Biochemist: The target is the SUF system FeS assembly protein from Actinomycetota: MMRDLYGQVIMDHYRRPRNRGELEDADLTRHLLNPLCGDEVTVYARFEGDRVAEASFTGRGCSISQASASMMTERLRGKSREEAEAEISRFKRMMTGEEEFPEGDDLAALKGVIQYPSRIRCATLAWEAFQQGLEEKGAP

The starting minibinder is: DDFSKYNLHIDLLAFDKNGNLIGIEEEYEIKPKDVKSLEDLKERYLKIFLEKLKKENPSKIIVNISRYDKKTKEQEYLEGFEVKR

Predicted complex (target, then binder):
Amino acid sequence: MMRDLYGQVIMDHYRRPRNRGELEDADLTRHLLNPLCGDEVTVYARFEGDRVAEASFTGRGCSISQASASMMTERLRGKSREEAEAEISRFKRMMTGEEEFPEGDDLAALKGVIQYPSRIRCATLAWEAFQQGLEEKGAP
Amino acid sequence: DDFSKYNLHIDLLAFDKNGNLIGIEEEYEIKPKDVKSLEDLKERYLKIFLEKLKKENPSKIIVNISRYDKKTKEQEYLEGFEVKR
Repeated sequence: MMRDLYGQVIMDHYRRPRNRGELEDADLTRHLLNPLCGDEVTVYARFEGDRVAEASFTGRGCSISQASASMMTERLRGKSREEAEAEISRFKRMMTGEEEFPEGDDLAALKGVIQYPSRIRCATLAWEAFQQGLEEKGAP
Repeated sequence: DDFSKYNLHIDLLAFDKNGNLIGIEEEYEIKPKDVKSLEDLKERYLKIFLEKLKKENPSKIIVNISRYDKKTKEQEYLEGFEVKR
């Protein structure tokens, strides 16, 4: 039953993306391109103190990359830098099969991508961009 | 009208009877002048996709067509098709 809905989750986030758009005066901006498929994303964040107050994205890509970026912005909002890093690391482990997707979690809609190693980067592109942005902001 | 500002993108996802994703295909940079209709574009890419999936027996294929505005860097969803088998 729930697996029958995975396509619907992907399509909902693709057709009605959450937080799509540039963010003026963003504290974090990072652009990445996947040279294998041509997908590209720019992620933006504004922090209030140590917490992600707003997160958004722009770019182009397949329904996988766009839906993943959409879900990312919802998941990271409200997180501290440390919590956001942990969420990203956990997601990347789930996308490599090193960690299970929790039952009932919308991210599980991306689970099938694991069977296509050349497409895993489609699912992780926005998350990697955000992770790089977090590292740069904290760098000495 | 300057159609060179808007390229089309097509995305195809295939699922098995259990809802597992079993195929992904996409194509960027489709010029509008090369397309008679969105239905014709869908049929063309669906045929190619099904040939690639012949061993997988997909139960559902979702096709999405969008356009990309190079100036605003916005991808805009245009139309979707669901094909059940």

Structural biologist: Every structure and outcome here is a computed prediction, not a laboratory measurement.

Biochemist: What does I62Y do?

Structural biologist: Binder Ile62, on strand 3, rests against target Met11. With tyrosine, the design is expected to be a stronger binder and becomes the running best. The ring reaches target Gly7 as well as Met11, probably covering helix surface that glycine leaves open.

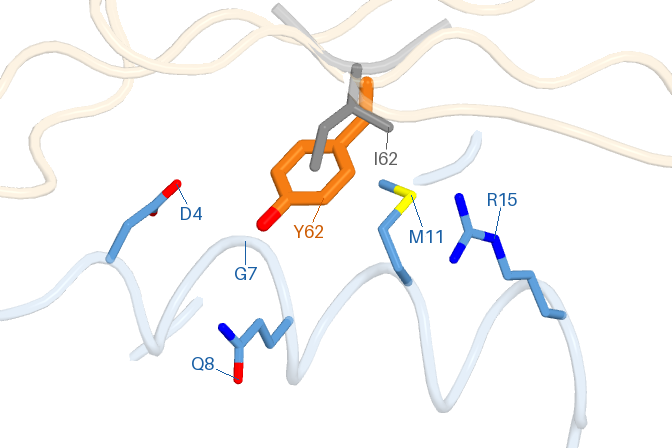
I62Y near target Gly7 and Met11, with the old side chain gray, the new one orange and target residues blue. Only one of the repeated predictions is pictured each time, with dashes for its possible hydrogen bonds; the text counts only contacts that most of the models share.

Biochemist: And Y62Q at the same position?

Structural biologist: This removes the ring lying over target Gly7 and Met11. We expect a weaker binder, so tyrosine stays. Glutamine touches both and hydrogen-bonds to Gly7's backbone, but that apparently cannot replace a broad aromatic face.

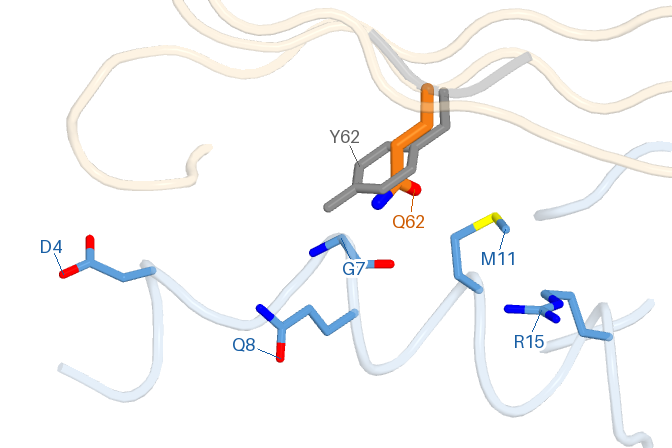
Y62Q beside target Gly7 and Met11.

Biochemist: What about L13V/Y28V?

Structural biologist: Binder Leu13, on strand 1, contacts target Ile10, Met11 and Ile64. Binder Tyr28, in a loop, lies against target Cys37, Gly38 and Gly61 and hydrogen-bonds to Asp39. The pair is expected to give a weaker binder and is dropped. Of those partners, Val13 keeps only Met11, and Val28 just grazes Cys37. Both seem too short, though their effects cannot be separated.

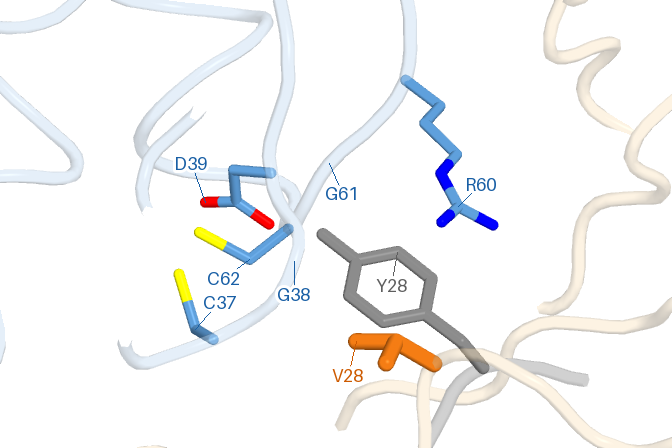
Y28V near target Cys37, Gly38, Asp39 and Gly61.

Biochemist: How does F15I fare?

Structural biologist: Binder Phe15, on strand 1, covers target Tyr6 and Gly7. This design is expected to be a much weaker binder, so phenylalanine stays. Isoleucine keeps only Gly7, and binder Asp11 and Ile24 lose packing against target Ser63 and Tyr116, respectively. The flat ring may help seat the whole sheet.

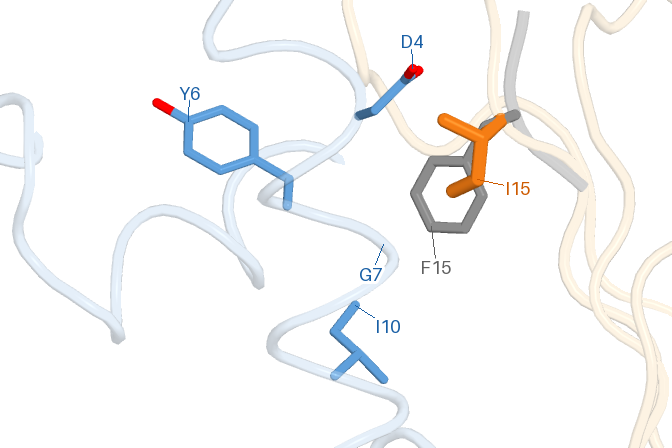
F15I beside target Tyr6 and Gly7.

Biochemist: What happens with K73Q/Y77D?

Structural biologist: On strand 4, binder Lys73 brushes target Gly59, while binder Tyr77 contacts target Tyr14 and Arg15, hydrogen-bonding to the latter. Predicted binding is about the same, and the running best stands. Gln73 makes a backbone hydrogen bond with Gly59, and Asp77 bonds to Tyr14 but loses Arg15. Binder Ser66 also loses its bond to Tyr14, so gains and losses may cancel.

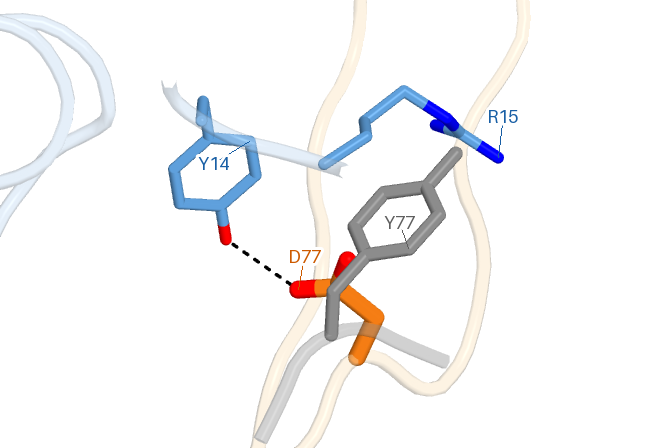
Y77D beside target Tyr14 and Arg15.

Biochemist: And S66E?

Structural biologist: Binder Ser66, on strand 3, hydrogen-bonds to target Tyr14. Glutamate is expected to make a weaker binder and is not kept. It preserves the bond and adds packing against Tyr14, but binder Tyr28 loses touch with target Gly61. Perhaps the extra bulk or charge fits poorly.

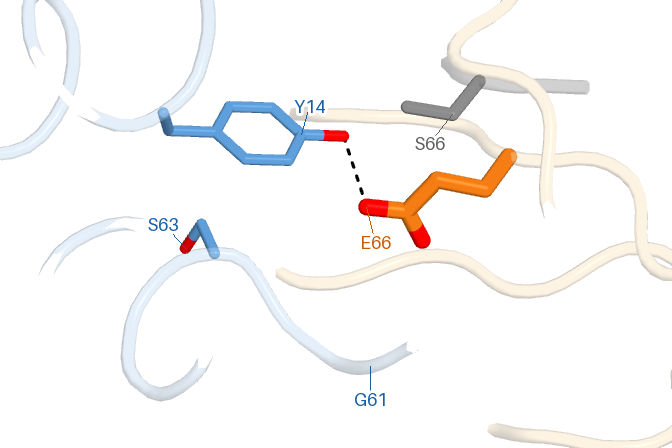
S66E near target Tyr14, Gly61 and Ser63.

Biochemist: What comes of I24K/Y77K?

Structural biologist: Binder Ile24, on strand 2, leans on target Tyr116 and Arg119, and binder Tyr77 on target Tyr14 and Arg15. The design is expected to bind comparably, and neither change is adopted. Lys24 reaches target Cys62, Ile64 and Arg119, while Lys77 bonds to Tyr14's backbone. Repulsion from target Arg119 and Arg20 may offset these contacts.

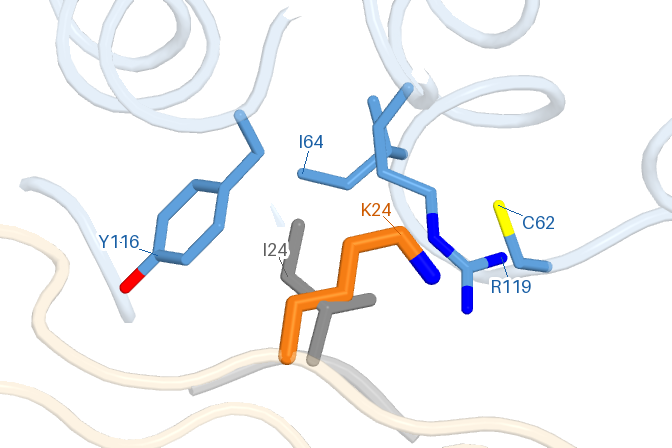
I24K among target Cys62, Ile64, Tyr116 and Arg119.

Biochemist: What about H9Y/D11F?

Structural biologist: On strand 1, binder His9 skims target Tyr14, Gly61 and Cys62. Binder Asp11 sits against target Cys62 and Ser63, hydrogen-bonding to the serine's side chain and backbone. A much weaker binder is expected, and the pair is discarded. The binder cannot be placed reliably, so there are no new contacts to interpret. Losing aspartate's bonds is a plausible cause, but either ring could crowd the site.

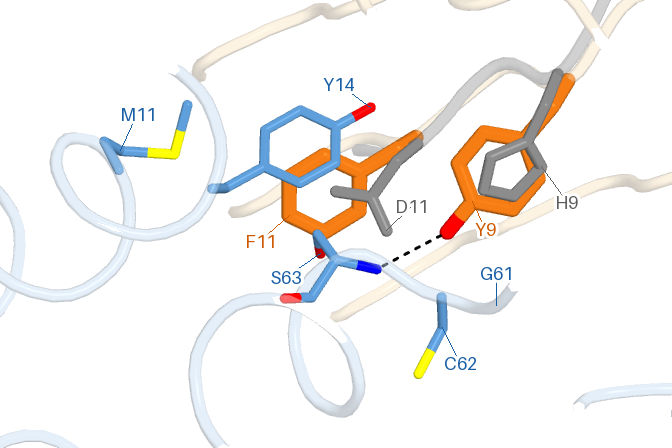
H9Y/D11F near target Tyr14, Cys62 and Ser63.

Biochemist: How does S66I turn out?

Structural biologist: It removes the binder hydroxyl that bonds to target Tyr14. The result is expected to be a weaker binder, so serine stays. Isoleucine touches Tyr14 without a hydrogen bond. Together with glutamate's result, this suggests the position suits something both small and polar.

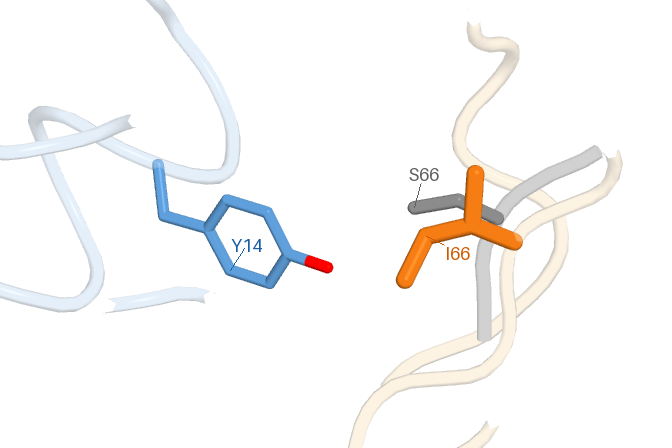
S66I beside target Tyr14.

Biochemist: And Q75N?

Structural biologist: Binder Gln75, on strand 4, contacts target Arg60, bonds to target Gly61's backbone and uses its own backbone to bond to target Arg20. Expected binding is essentially unchanged, and glutamine remains. The shorter asparagine loses the Gly61 bond, while binder Tyr68 gains contact with target Gly59, so that bond appears dispensable or compensated.

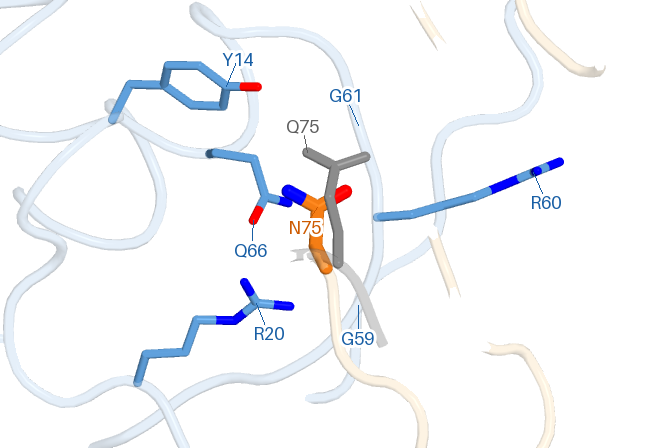
Q75N near target Arg20, Gly59, Arg60 and Gly61.

Biochemist: What does Y62I/N64P do?

Structural biologist: Binder Tyr62 covers target Gly7 and Met11, and its strand neighbor Asn64 touches target Tyr14 and bonds to Arg15. We expect a similarly strong binder, so the running best holds. Ile62 now reaches both Gly7 and Met11, and Pro64 meets Met11 and Tyr14. Since isoleucine alone is less favorable than tyrosine, proline's nonpolar contact may make up the difference.

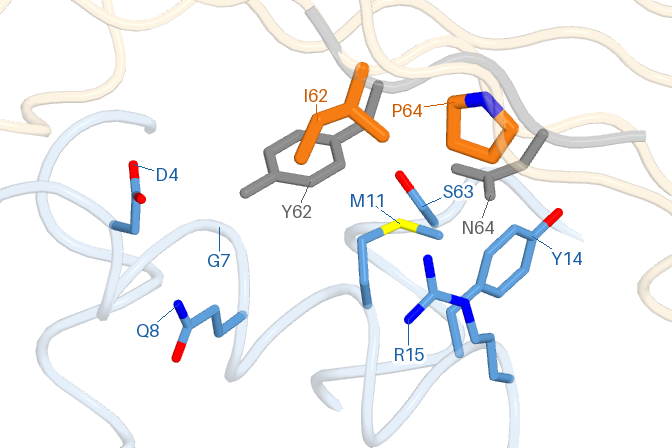
Y62I/N64P near target Gly7, Met11, Tyr14 and Arg15.

Biochemist: And Y62D?

Structural biologist: This replaces the same ring over target Gly7 and Met11. It is expected to yield a weaker binder, and tyrosine is retained. Aspartate reaches only Met11, and a short, charged group probably suits this nonpolar patch poorly.

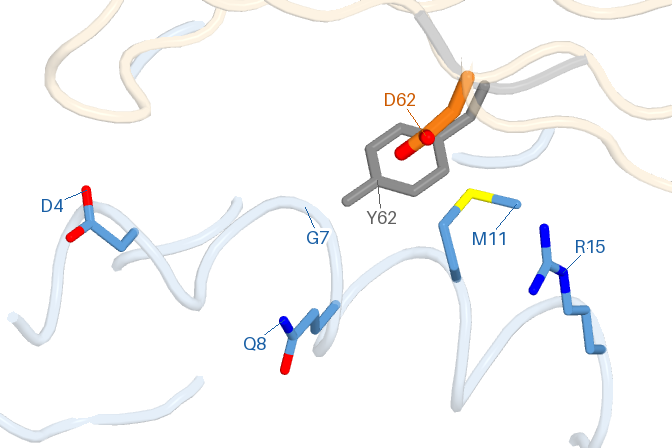
Y62D beside target Gly7 and Met11.

Biochemist: What happens with Y28H?

Structural biologist: Binder Tyr28 lies along target Cys37, Gly38 and Gly61 and bonds to Asp39. Histidine is expected to bind about equally well and is not carried forward. It keeps the Asp39 bond and Gly61 contact and bonds to Cys37's backbone, so a smaller polar ring seems able to do the same job.

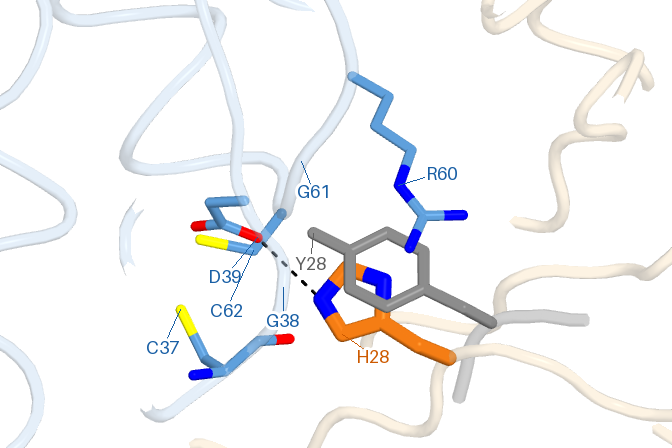
Y28H near target Cys37, Asp39 and Gly61.

Biochemist: What about E27I/Y28R?

Structural biologist: Binder Glu27, on strand 2, has no consistent target partner, while Tyr28 bonds to target Asp39. This design is expected to be a stronger binder and becomes the running best. Arg28 forms a salt bridge with Asp39 and bonds to the backbones of target Cys37 and Gly38, which may outweigh the nearby positive charge of target Arg60. Ile27 makes no lasting contact, so arginine is the likelier explanation, but no design isolates it.

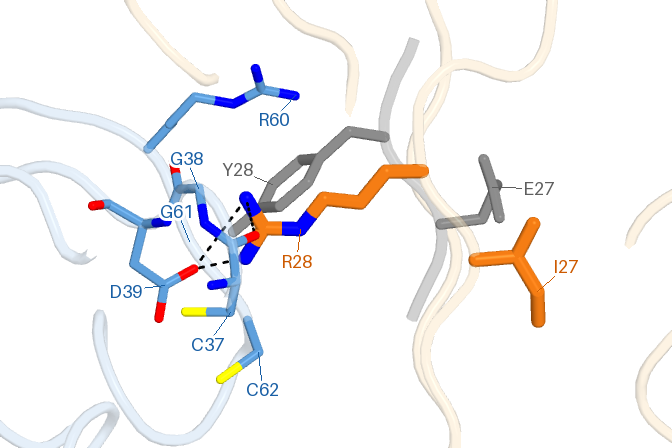
E27I/Y28R near target Cys37, Gly38, Asp39 and Arg60.

Biochemist: How does D11N/E26N fare?

Structural biologist: Binder Asp11 hydrogen-bonds to target Ser63. Binder Glu26, on strand 2, touches target Cys62 and forms a salt bridge with Arg119, though close to the target's acidic Asp39. The expectation is a weaker binder, so both acids stay. The asparagines still touch the target, but the Ser63 bonds and salt bridge vanish, probably costing more than any relief of repulsion gains.

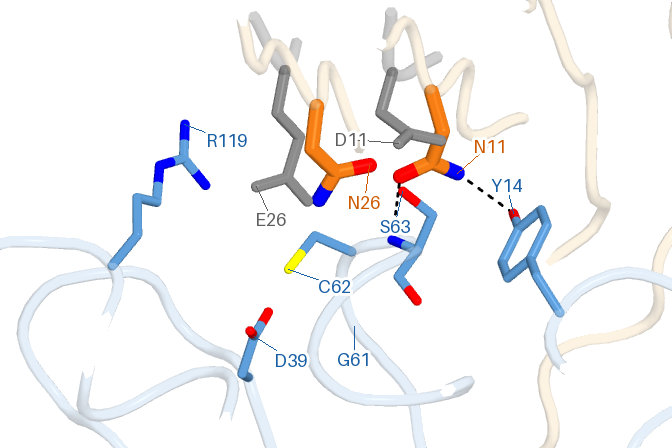
D11N/E26N near target Asp39, Cys62, Ser63 and Arg119.

Biochemist: And H9E/D11N?

Structural biologist: Binder His9 has no stable contact in the running best, while Asp11 holds both the side chain and backbone of target Ser63. This is expected to be a weaker binder and is set aside. Glu9 gains a salt bridge with target Arg60, but Asn11 loses the backbone bond, and binder Glu74 and Gln75 lose their links to target Arg20. Both designs containing D11N point toward aspartate mattering, though neither tests it alone.

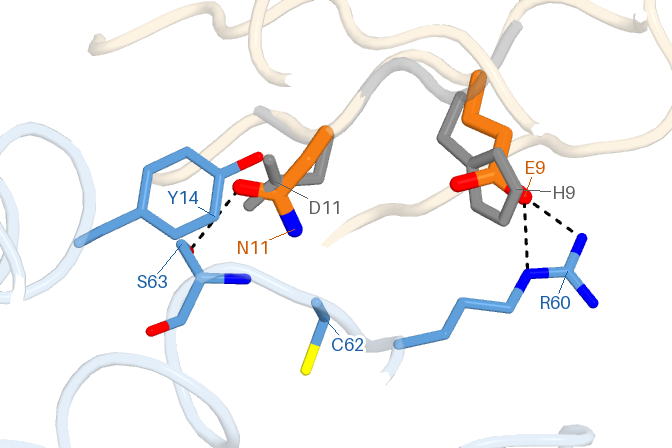
H9E/D11N near target Arg60, Cys62 and Ser63.

Biochemist: What does G19K/G23F do?

Structural biologist: Binder Gly19, in a loop, lightly brushes target Arg3, Asp4 and Tyr6. Binder Gly23, on strand 2, bonds through its backbone to target Tyr116. The design is expected to be a much weaker binder, so both glycines stay. Lys19 contacts Arg3 and Asp4, and Phe23 keeps the backbone bond, while packing shifts around binder Asp11 and Leu13. These contacts do not explain so large a drop; the backbone may need glycine at one or both sites.

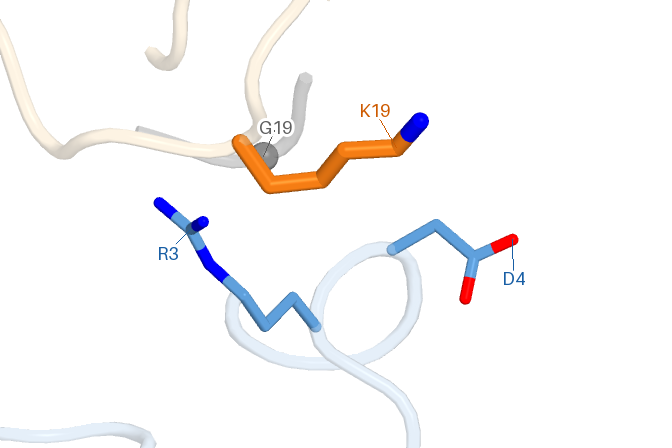
G19K beside target Arg3 and Asp4.

Biochemist: Which design is best overall?

Structural biologist: The one carrying E27I/Y28R/I62Y, expected to be a much stronger binder than the start: DDFSKYNLHIDLLAFDKNGNLIGIEEIREIKPKDVKSLEDLKERYLKIFLEKLKKENPSKIYVNISRYDKKTKEQEYLEGFEVKR

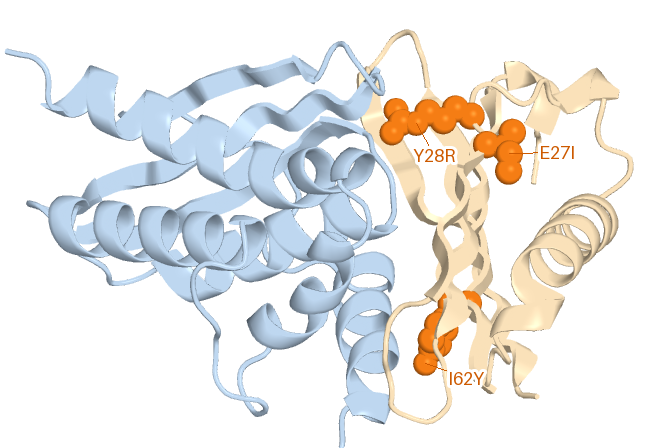
The final complex, with the target pale blue, the binder pale orange and side chains that differ from the start as orange spheres.

Biochemist: So what does this target want from a binder?

Structural biologist: The predictions favor broad nonpolar cover for the target helix around Gly7 and Met11, with aromatic rings at binder positions 15 and 62 and probably leucine at 13. Beside that, they favor matched polar groups: binder Asp11 for target Ser63, binder Glu26 for target Arg119, and the binder's small Ser66 for target Tyr14. Binder position 28 does best with a hydrogen-bond donor that reaches target Asp39, especially arginine alongside Ile27. The backbone at binder positions 22 and 23 holds target Tyr116, while binder positions 24, 73, 75 and 77 appear more tolerant.

The predictions disfavor glutamine or aspartate at binder position 62, isoleucine at 15 and larger residues at 66. From the paired changes, they also argue against shortening 13 and 28, neutralizing 11 and 26, putting large rings at 9 and 11, or replacing the glycines at 19 and 23 with bulky side chains.